Designing a minibinder against DarP

A lone tyrosine sat among the charged side chains of a largely helical site on DarP, the dual-action ribosomal maturation protein, here from unclassified Gammaproteobacteria. A 65-residue minibinder was edited against this site. All structures and binding effects described here were computed, and none was measured.

Target sequence: MLDPVNEQPEKPSKTRRKKDMIALQKLGETLVNLPKSQLAKIPVPDELLEAVTVARSLKDHEAKRRQFQYIGKIMREIDPEPIKAALRKIESNSEANTVQFHQAEQWREKLIANGDDALQELLGIYPQLDRQSMRQLIRKAQYDRAHTKNSGAATMLFRCVRELLDN

Starting binder: SEAEAEAEAEEEVASMTQKQLEDLLFALQEELAEVRKEGSGEEEQREMRIIRVKMRAVFERLQQM

Predicted complex (target, then binder):
Amino acid sequence: MLDPVNEQPEKPSKTRRKKDMIALQKLGETLVNLPKSQLAKIPVPDELLEAVTVARSLKDHEAKRRQFQYIGKIMREIDPEPIKAALRKIESNSEANTVQFHQAEQWREKLIANGDDALQELLGIYPQLDRQSMRQLIRKAQYDRAHTKNSGAATMLFRCVRELLDN
Amino acid sequence: SEAEAEAEAEEEVASMTQKQLEDLLFALQEELAEVRKEGSGEEEQREMRIIRVKMRAVFERLQQM
Repeated sequence: MLDPVNEQPEKPSKTRRKKDMIALQKLGETLVNLPKSQLAKIPVPDELLEAVTVARSLKDHEAKRRQFQYIGKIMREIDPEPIKAALRKIESNSEANTVQFHQAEQWREKLIANGDDALQELLGIYPQLDRQSMRQLIRKAQYDRAHTKNSGAATMLFRCVRELLDN
Repeated sequence: SEAEAEAEAEEEVASMTQKQLEDLLFALQEELAEVRKEGSGEEEQREMRIIRVKMRAVFERLQQM
């Protein structure tokens, strides 16, 4: 027997409320452990920011855990979604930067190993790249590797690729 | 009275252990929350500034340890 559409929200059970409180405490722990520059990008209400600041000054682990519980209580009084959204953006940017670094390393090695074939592949992805400048860097990096020299060409090649990936 | 509170707090925290400082910080945090519940008028704001001055003294002392 199918019920009609219920537009009224159901009250969460005690078990669900406890899980929600634990999740909010974990979110608060995340805020305390962020670098200060990243924390500054998150829309933290003043009372929460004060509590986070207290937690960051505590050295004893049990004192910090007590403070995390207090932060959790504050978080029940606010809408956590703006904070969650900002954290997702920070985490996505951090993961993207790591991926770009490894992709640039892989492209550098591919370009040195395969020369013009790899450059043509890269051009297919980034038609705007400076083909002549890139070919000169690739040739110089190939020469350096073949002769056990370090002119900085491989480093410059990495930087050029990284700038392309940053677009 | 903020100057008196600052001087008193700086003297008090100078001889405290880390545990005592952490306990004091928790007590000050609770006091701040209670004043915030009383309202947002001039009296409450003044009381909160005094509590924050004391908390700053505790923060600075904890950083030195």

That tyrosine, Y70, lay against Q29 on the binder's second helix. Binder L25 and F59 covered the target's V54, binder R36 and R52 faced the acidic patch of E47 and E50, and binder Q18, E22, L62 and M65 met the target loop from L58 to D60.

Under R36I, the predicted affinity moved sharply downward. On helix 2, the arginine had formed salt bridges with the target's E47 and E50, and the mutant could not be placed reliably. Isoleucine presumably lacked both the reach and the charge for this patch.

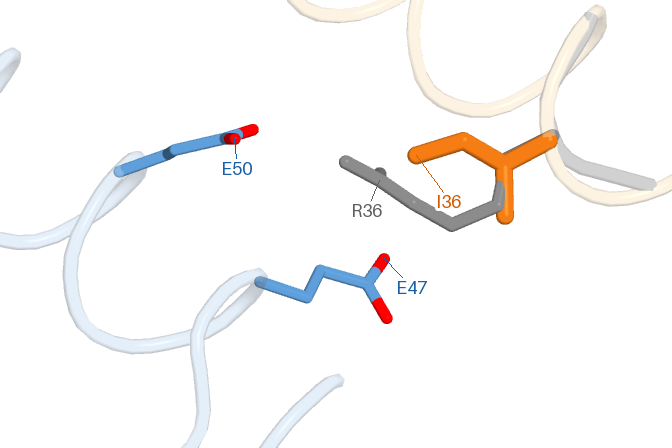
R36I overlaid on the earlier pose, with the old side chain gray, the new one orange, and target E47 and E50 blue. Only one of the repeated predictions is pictured each time, with dashes for its possible hydrogen bonds; the text follows the consensus of the predictions, so the two can differ.

With E22T and R36I together, the modelled association seemed to deteriorate badly. Binder E22 had rested against target L58 and hydrogen-bonded to the backbone of K59 and D60. No dependable pose emerged, but R36I alone had done that much, so the threonine's effect was unclear.

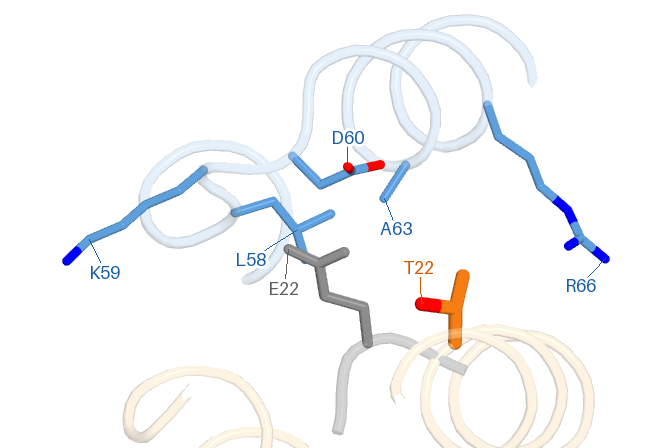
E22T beside target L58, K59, D60, A63 and R66.

Given Q63K, the mutant was expected to roughly equal the running best. Either side chain at this helix 3 position only grazed target K59. Binder E30 lost its salt bridge to R66 at no evident cost, and the starting design was kept.

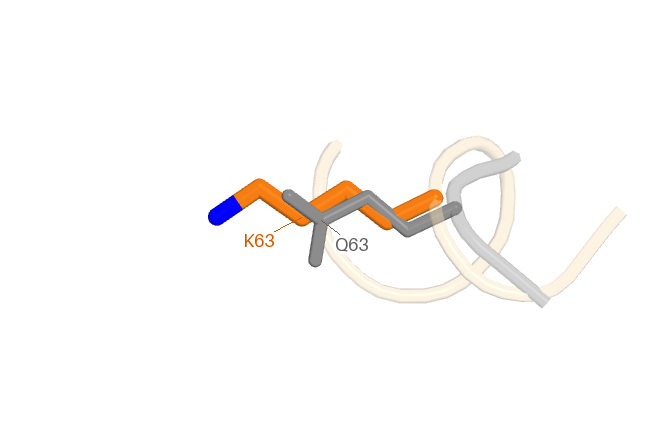
Q63K, with no target residue near enough to be drawn.

In the F26W mutant, predicted recognition of the target improved. The phenylalanine on helix 2 had touched target L58, A63, R66 and Q67, whereas the tryptophan lay against R66 and Y70. A broad indole may suit an arginine and an aromatic neighbour better. Although binder E30 again lost its bridge to R66, the edit was carried forward.

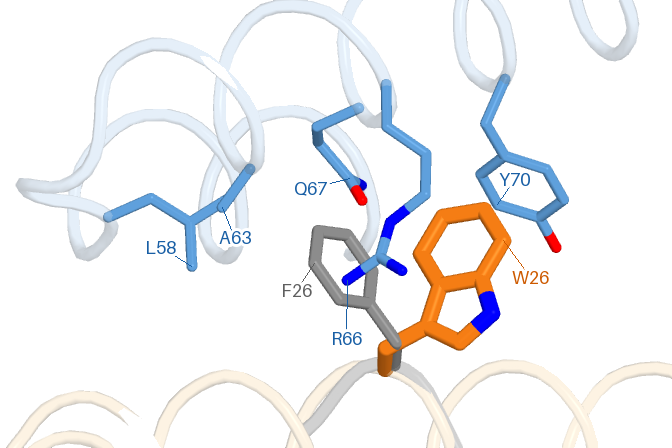
F26W among target L58, A63, R66, Q67 and Y70.

The pair E22L and Q29L seemed to hurt predicted binding severely. Leucine side chains could replace neither the hydrogen bonds from E22 to the target loop nor that from Q29 to target Q67, and the binder found no convincing placement. Either loss could have been responsible.

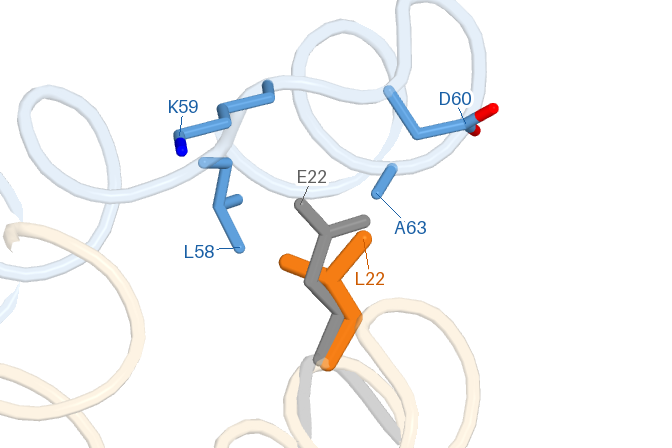
E22L overlaid on the earlier pose, near target L58, K59, D60 and A63.

The F59Y mutant, set against the running best, was computed to be a far weaker binder. From helix 3, the phenylalanine had covered target T53, V54 and S57. The added hydroxyl may have been hard to accommodate there, though without a trustworthy pose that remained a guess.

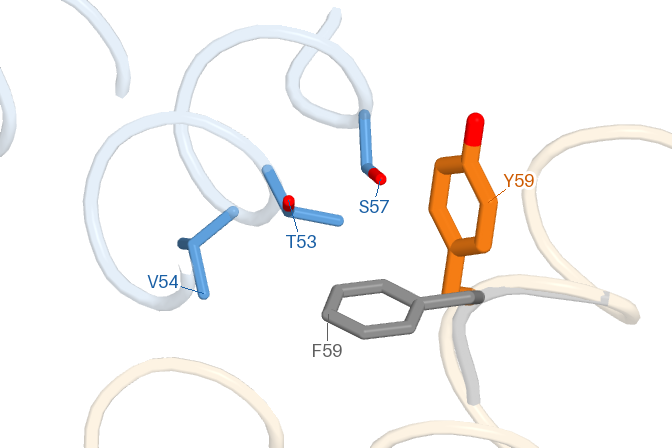
F59Y overlaid on the earlier pose, against target T53, V54 and S57.

Under F59Y with L62D, the predicted affinity fell steeply. This time the tyrosine retained the old packing and hydrogen-bonded to the backbone of target V54, while D62 preserved the backbone hydrogen bond to target K59. These contacts did not explain the fall.

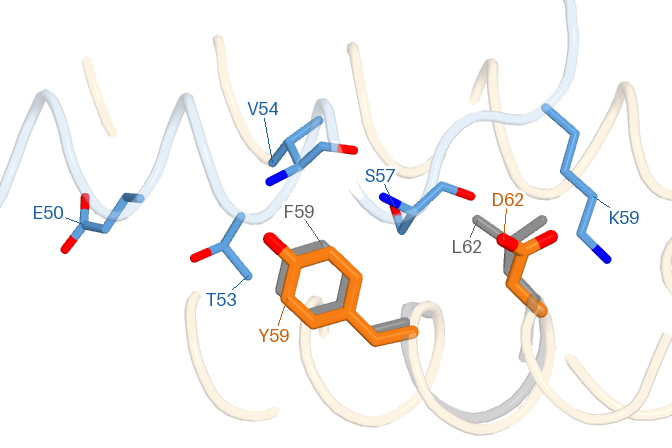
F59Y and L62D with target E50, T53, V54, S57 and K59.

With R36Y, the modelled association appeared much worse, and no reliable complex formed. Tyrosine is longer than isoleucine but likewise uncharged, which suggested that the target's E47 and E50 needed a positive partner more than bulk.

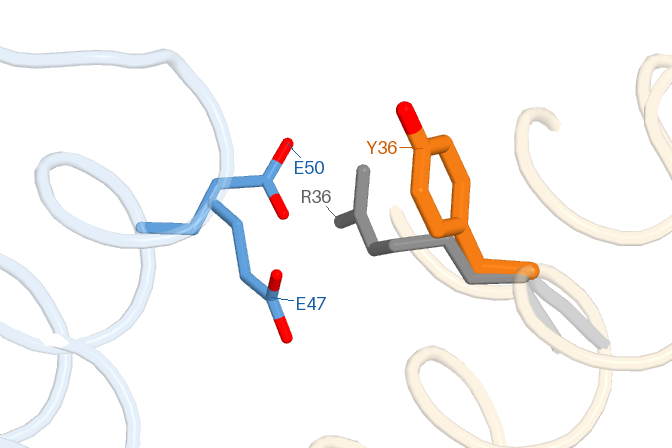
R36Y overlaid on the earlier pose, facing target E47 and E50.

Given Q18D, the mutant was expected to fall short of the running best. The glutamine on helix 2 had leaned on target K59, which the shorter aspartate scarcely reached. Lost packing, and perhaps a negative charge near target D60, could account for this.

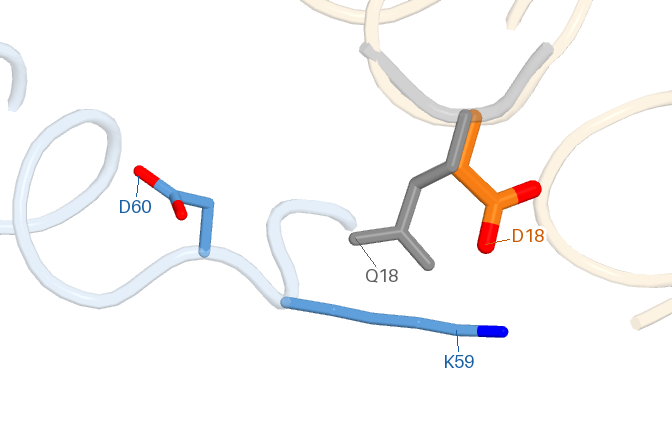
Q18D beside target K59 and D60.

In the mutant combining A33R and F59M, computed recognition was better than in the running best. On helix 2, the alanine had hardly reached target Y70, but the arginine lay against it, despite the nearby positive charge of K73. The flexible methionine kept the contacts with T53, V54 and S57, and binder M65 regained its backbone hydrogen bond to K59. Both edits were kept, though their contributions could not be separated.

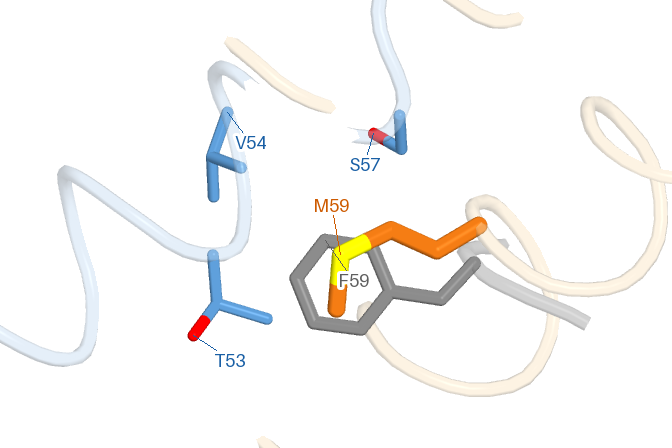
F59M against target T53, V54 and S57.

Together, E22D and R36K appeared to harm predicted binding. Both preserved charge but shortened the side chain. D22 still touched target A63 but lost L58 and the hydrogen bonds to the loop, and K36 bridged to E50 without resting on E47. Binder L25 also left V54, and new contacts, including a salt bridge from binder D23 to R66, evidently did not compensate. Reach may have mattered as well as charge.

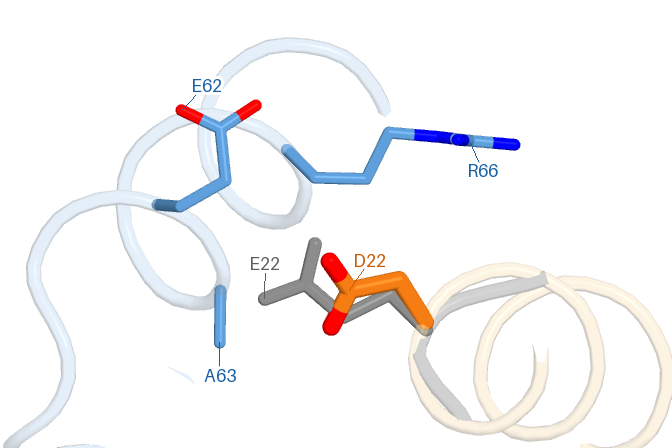
E22D near target E62, A63 and R66, with the old binder overlaid on the new pose.

The R33F and M55Y mutant was predicted to be a much weaker binder than the running best. F33 spread over target Y70, K73, I74 and E77, and Y55 on helix 3 pressed on V54, which the methionine had only brushed. However, binder R36 lost its bridge to E50, W26 left Y70, and E22 lost its bond to the D60 backbone. The added bulk probably displaced more valuable contacts.

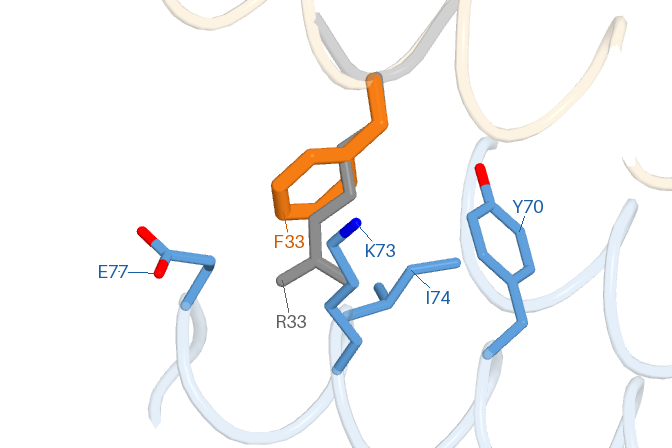
R33F among target Y70, K73, I74 and E77, with the old binder overlaid on the new pose.

Under Q18E and E22K, the computed affinity moved downward. E18 gave up target K59 and sat near the like-charged D60, while K22 lay against E62 and A63 without hydrogen bonds to the loop. Binder L25, R33 and M59 also lost their respective contacts with V54, Y70 and T53, suggesting that the whole binder had shifted.

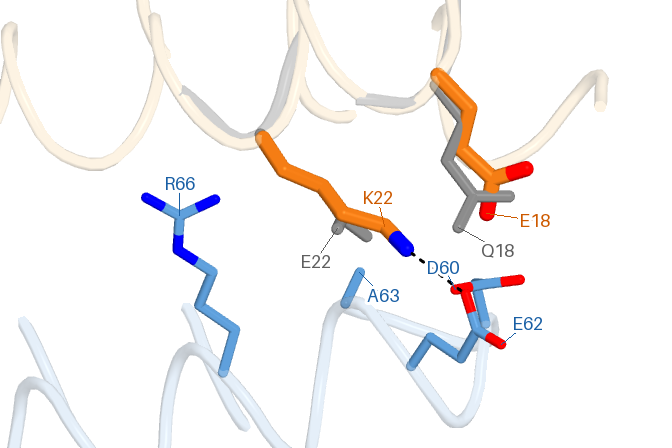
E22K and Q18E near target D60, E62, A63 and R66, with the old binder overlaid on the new pose.

With E30M and E60D, the modelled association seemed to improve. On helix 2, the glutamate had only skimmed target Y70, whereas the methionine settled against it. Binder D23 gained a salt bridge to R66, and Q29 reached V54. Binder position 60 made no lasting target contact before or after, so nonpolar cover for the tyrosine was the likelier cause, although neither edit was tested alone. Both were carried forward.

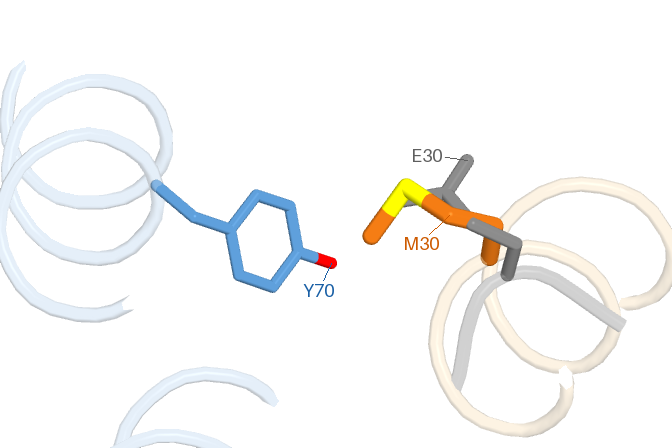
E30M beside target Y70.

Given M65Q, the mutant was expected to bind about as well as the running best. This terminal residue bonded to target K59 through its backbone, which probably made the side chain unimportant. Binder L62 picked up a contact with S57, but the edit was not kept.

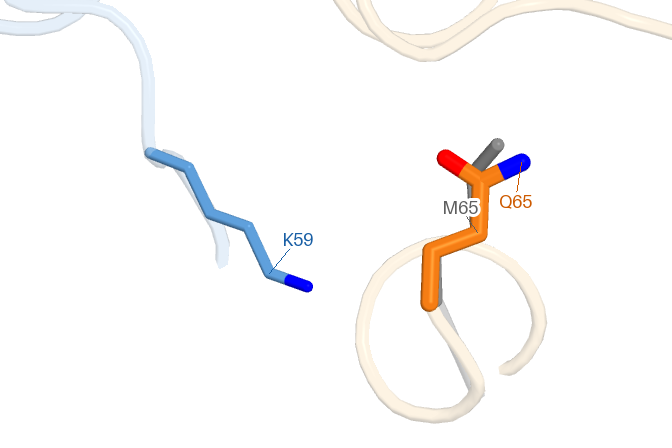
M65Q beside target K59.

In the E22D and R33I mutant, predicted recognition was poorer. In the running best, R33 had come to form salt bridges with target E47 and E77, and isoleucine retained only the contact with Y70. D22 held the backbone of target D60 but not that of K59, and binder M65 also lost its bond to K59. Polar losses at either end of the site could have contributed.

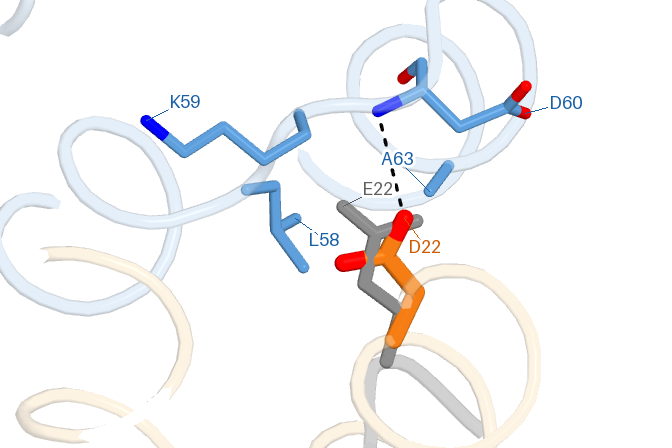
E22D with target L58, K59, D60 and A63.

The combination of E22H and L62F seemed to hurt modelled binding. H22 traded the bonds to the loop backbone for a hydrogen bond to target D60 and contact with E62, A63 and R66. F62 lay against L58, D60 and A63 but lost the backbone bond to K59. Binder L25 and Q29 both came off V54, so the rearrangement at the loop may have cost packing at the centre.

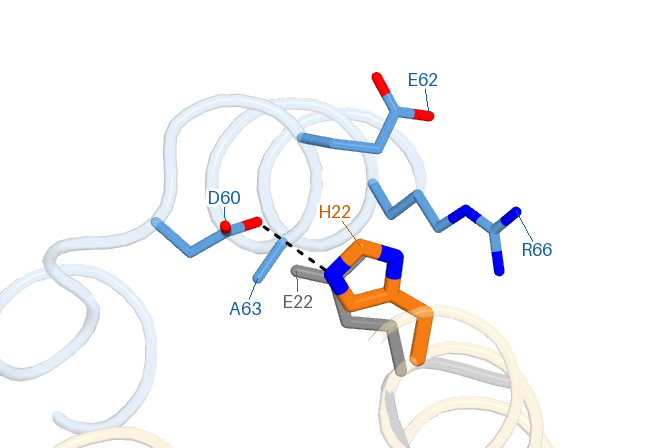
E22H near target D60, E62, A63 and R66, with the old binder overlaid on the new pose.

The best design overall carried F26W, E30M, A33R, F59M and E60D. It was predicted to bind far better than the starting design, with a confidently modelled interface.

Final binder: SEAEAEAEAEEEVASMTQKQLEDLLWALQMELREVRKEGSGEEEQREMRIIRVKMRAVMDRLQQM

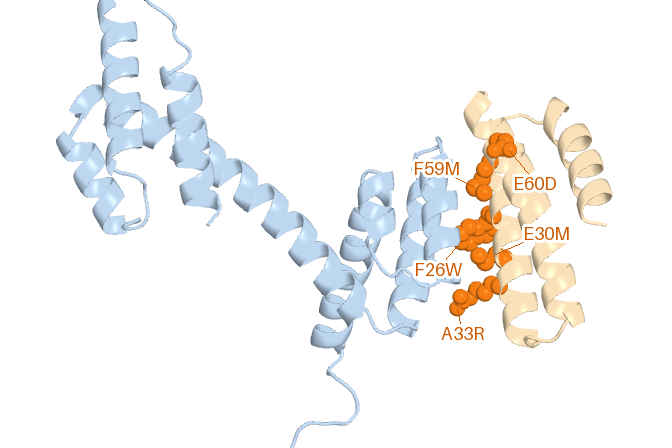
The final complex, with the target pale blue, the binder pale orange, and side chains that differ from the start as orange spheres.

Against this target, the predictions favored a binder that surrounded Y70 from helix 2, with tryptophan at 26, methionine at 30, and an arginine at 33 that also reached E47 and E77. They favored a long positive side chain at binder position 36, alongside R52, for the acidic patch, and glutamate at 22 to reach the loop backbone, supported by glutamine at 18. Binder L25, Q29 and M59 covered the target's V54, with Q29 also bonding to Q67 and D23 pairing with R66. Binder positions 63 and 65 tolerated the edits tried.

The predictions disfavored uncharged replacements at 36, tyrosine at 59 and aspartate at 18. Every mutant that replaced E22 also fared worse, though each carried a second edit. Extra aromatic packing was best avoided where it came at the expense of the existing hold on the target's acidic patch, its loop or V54.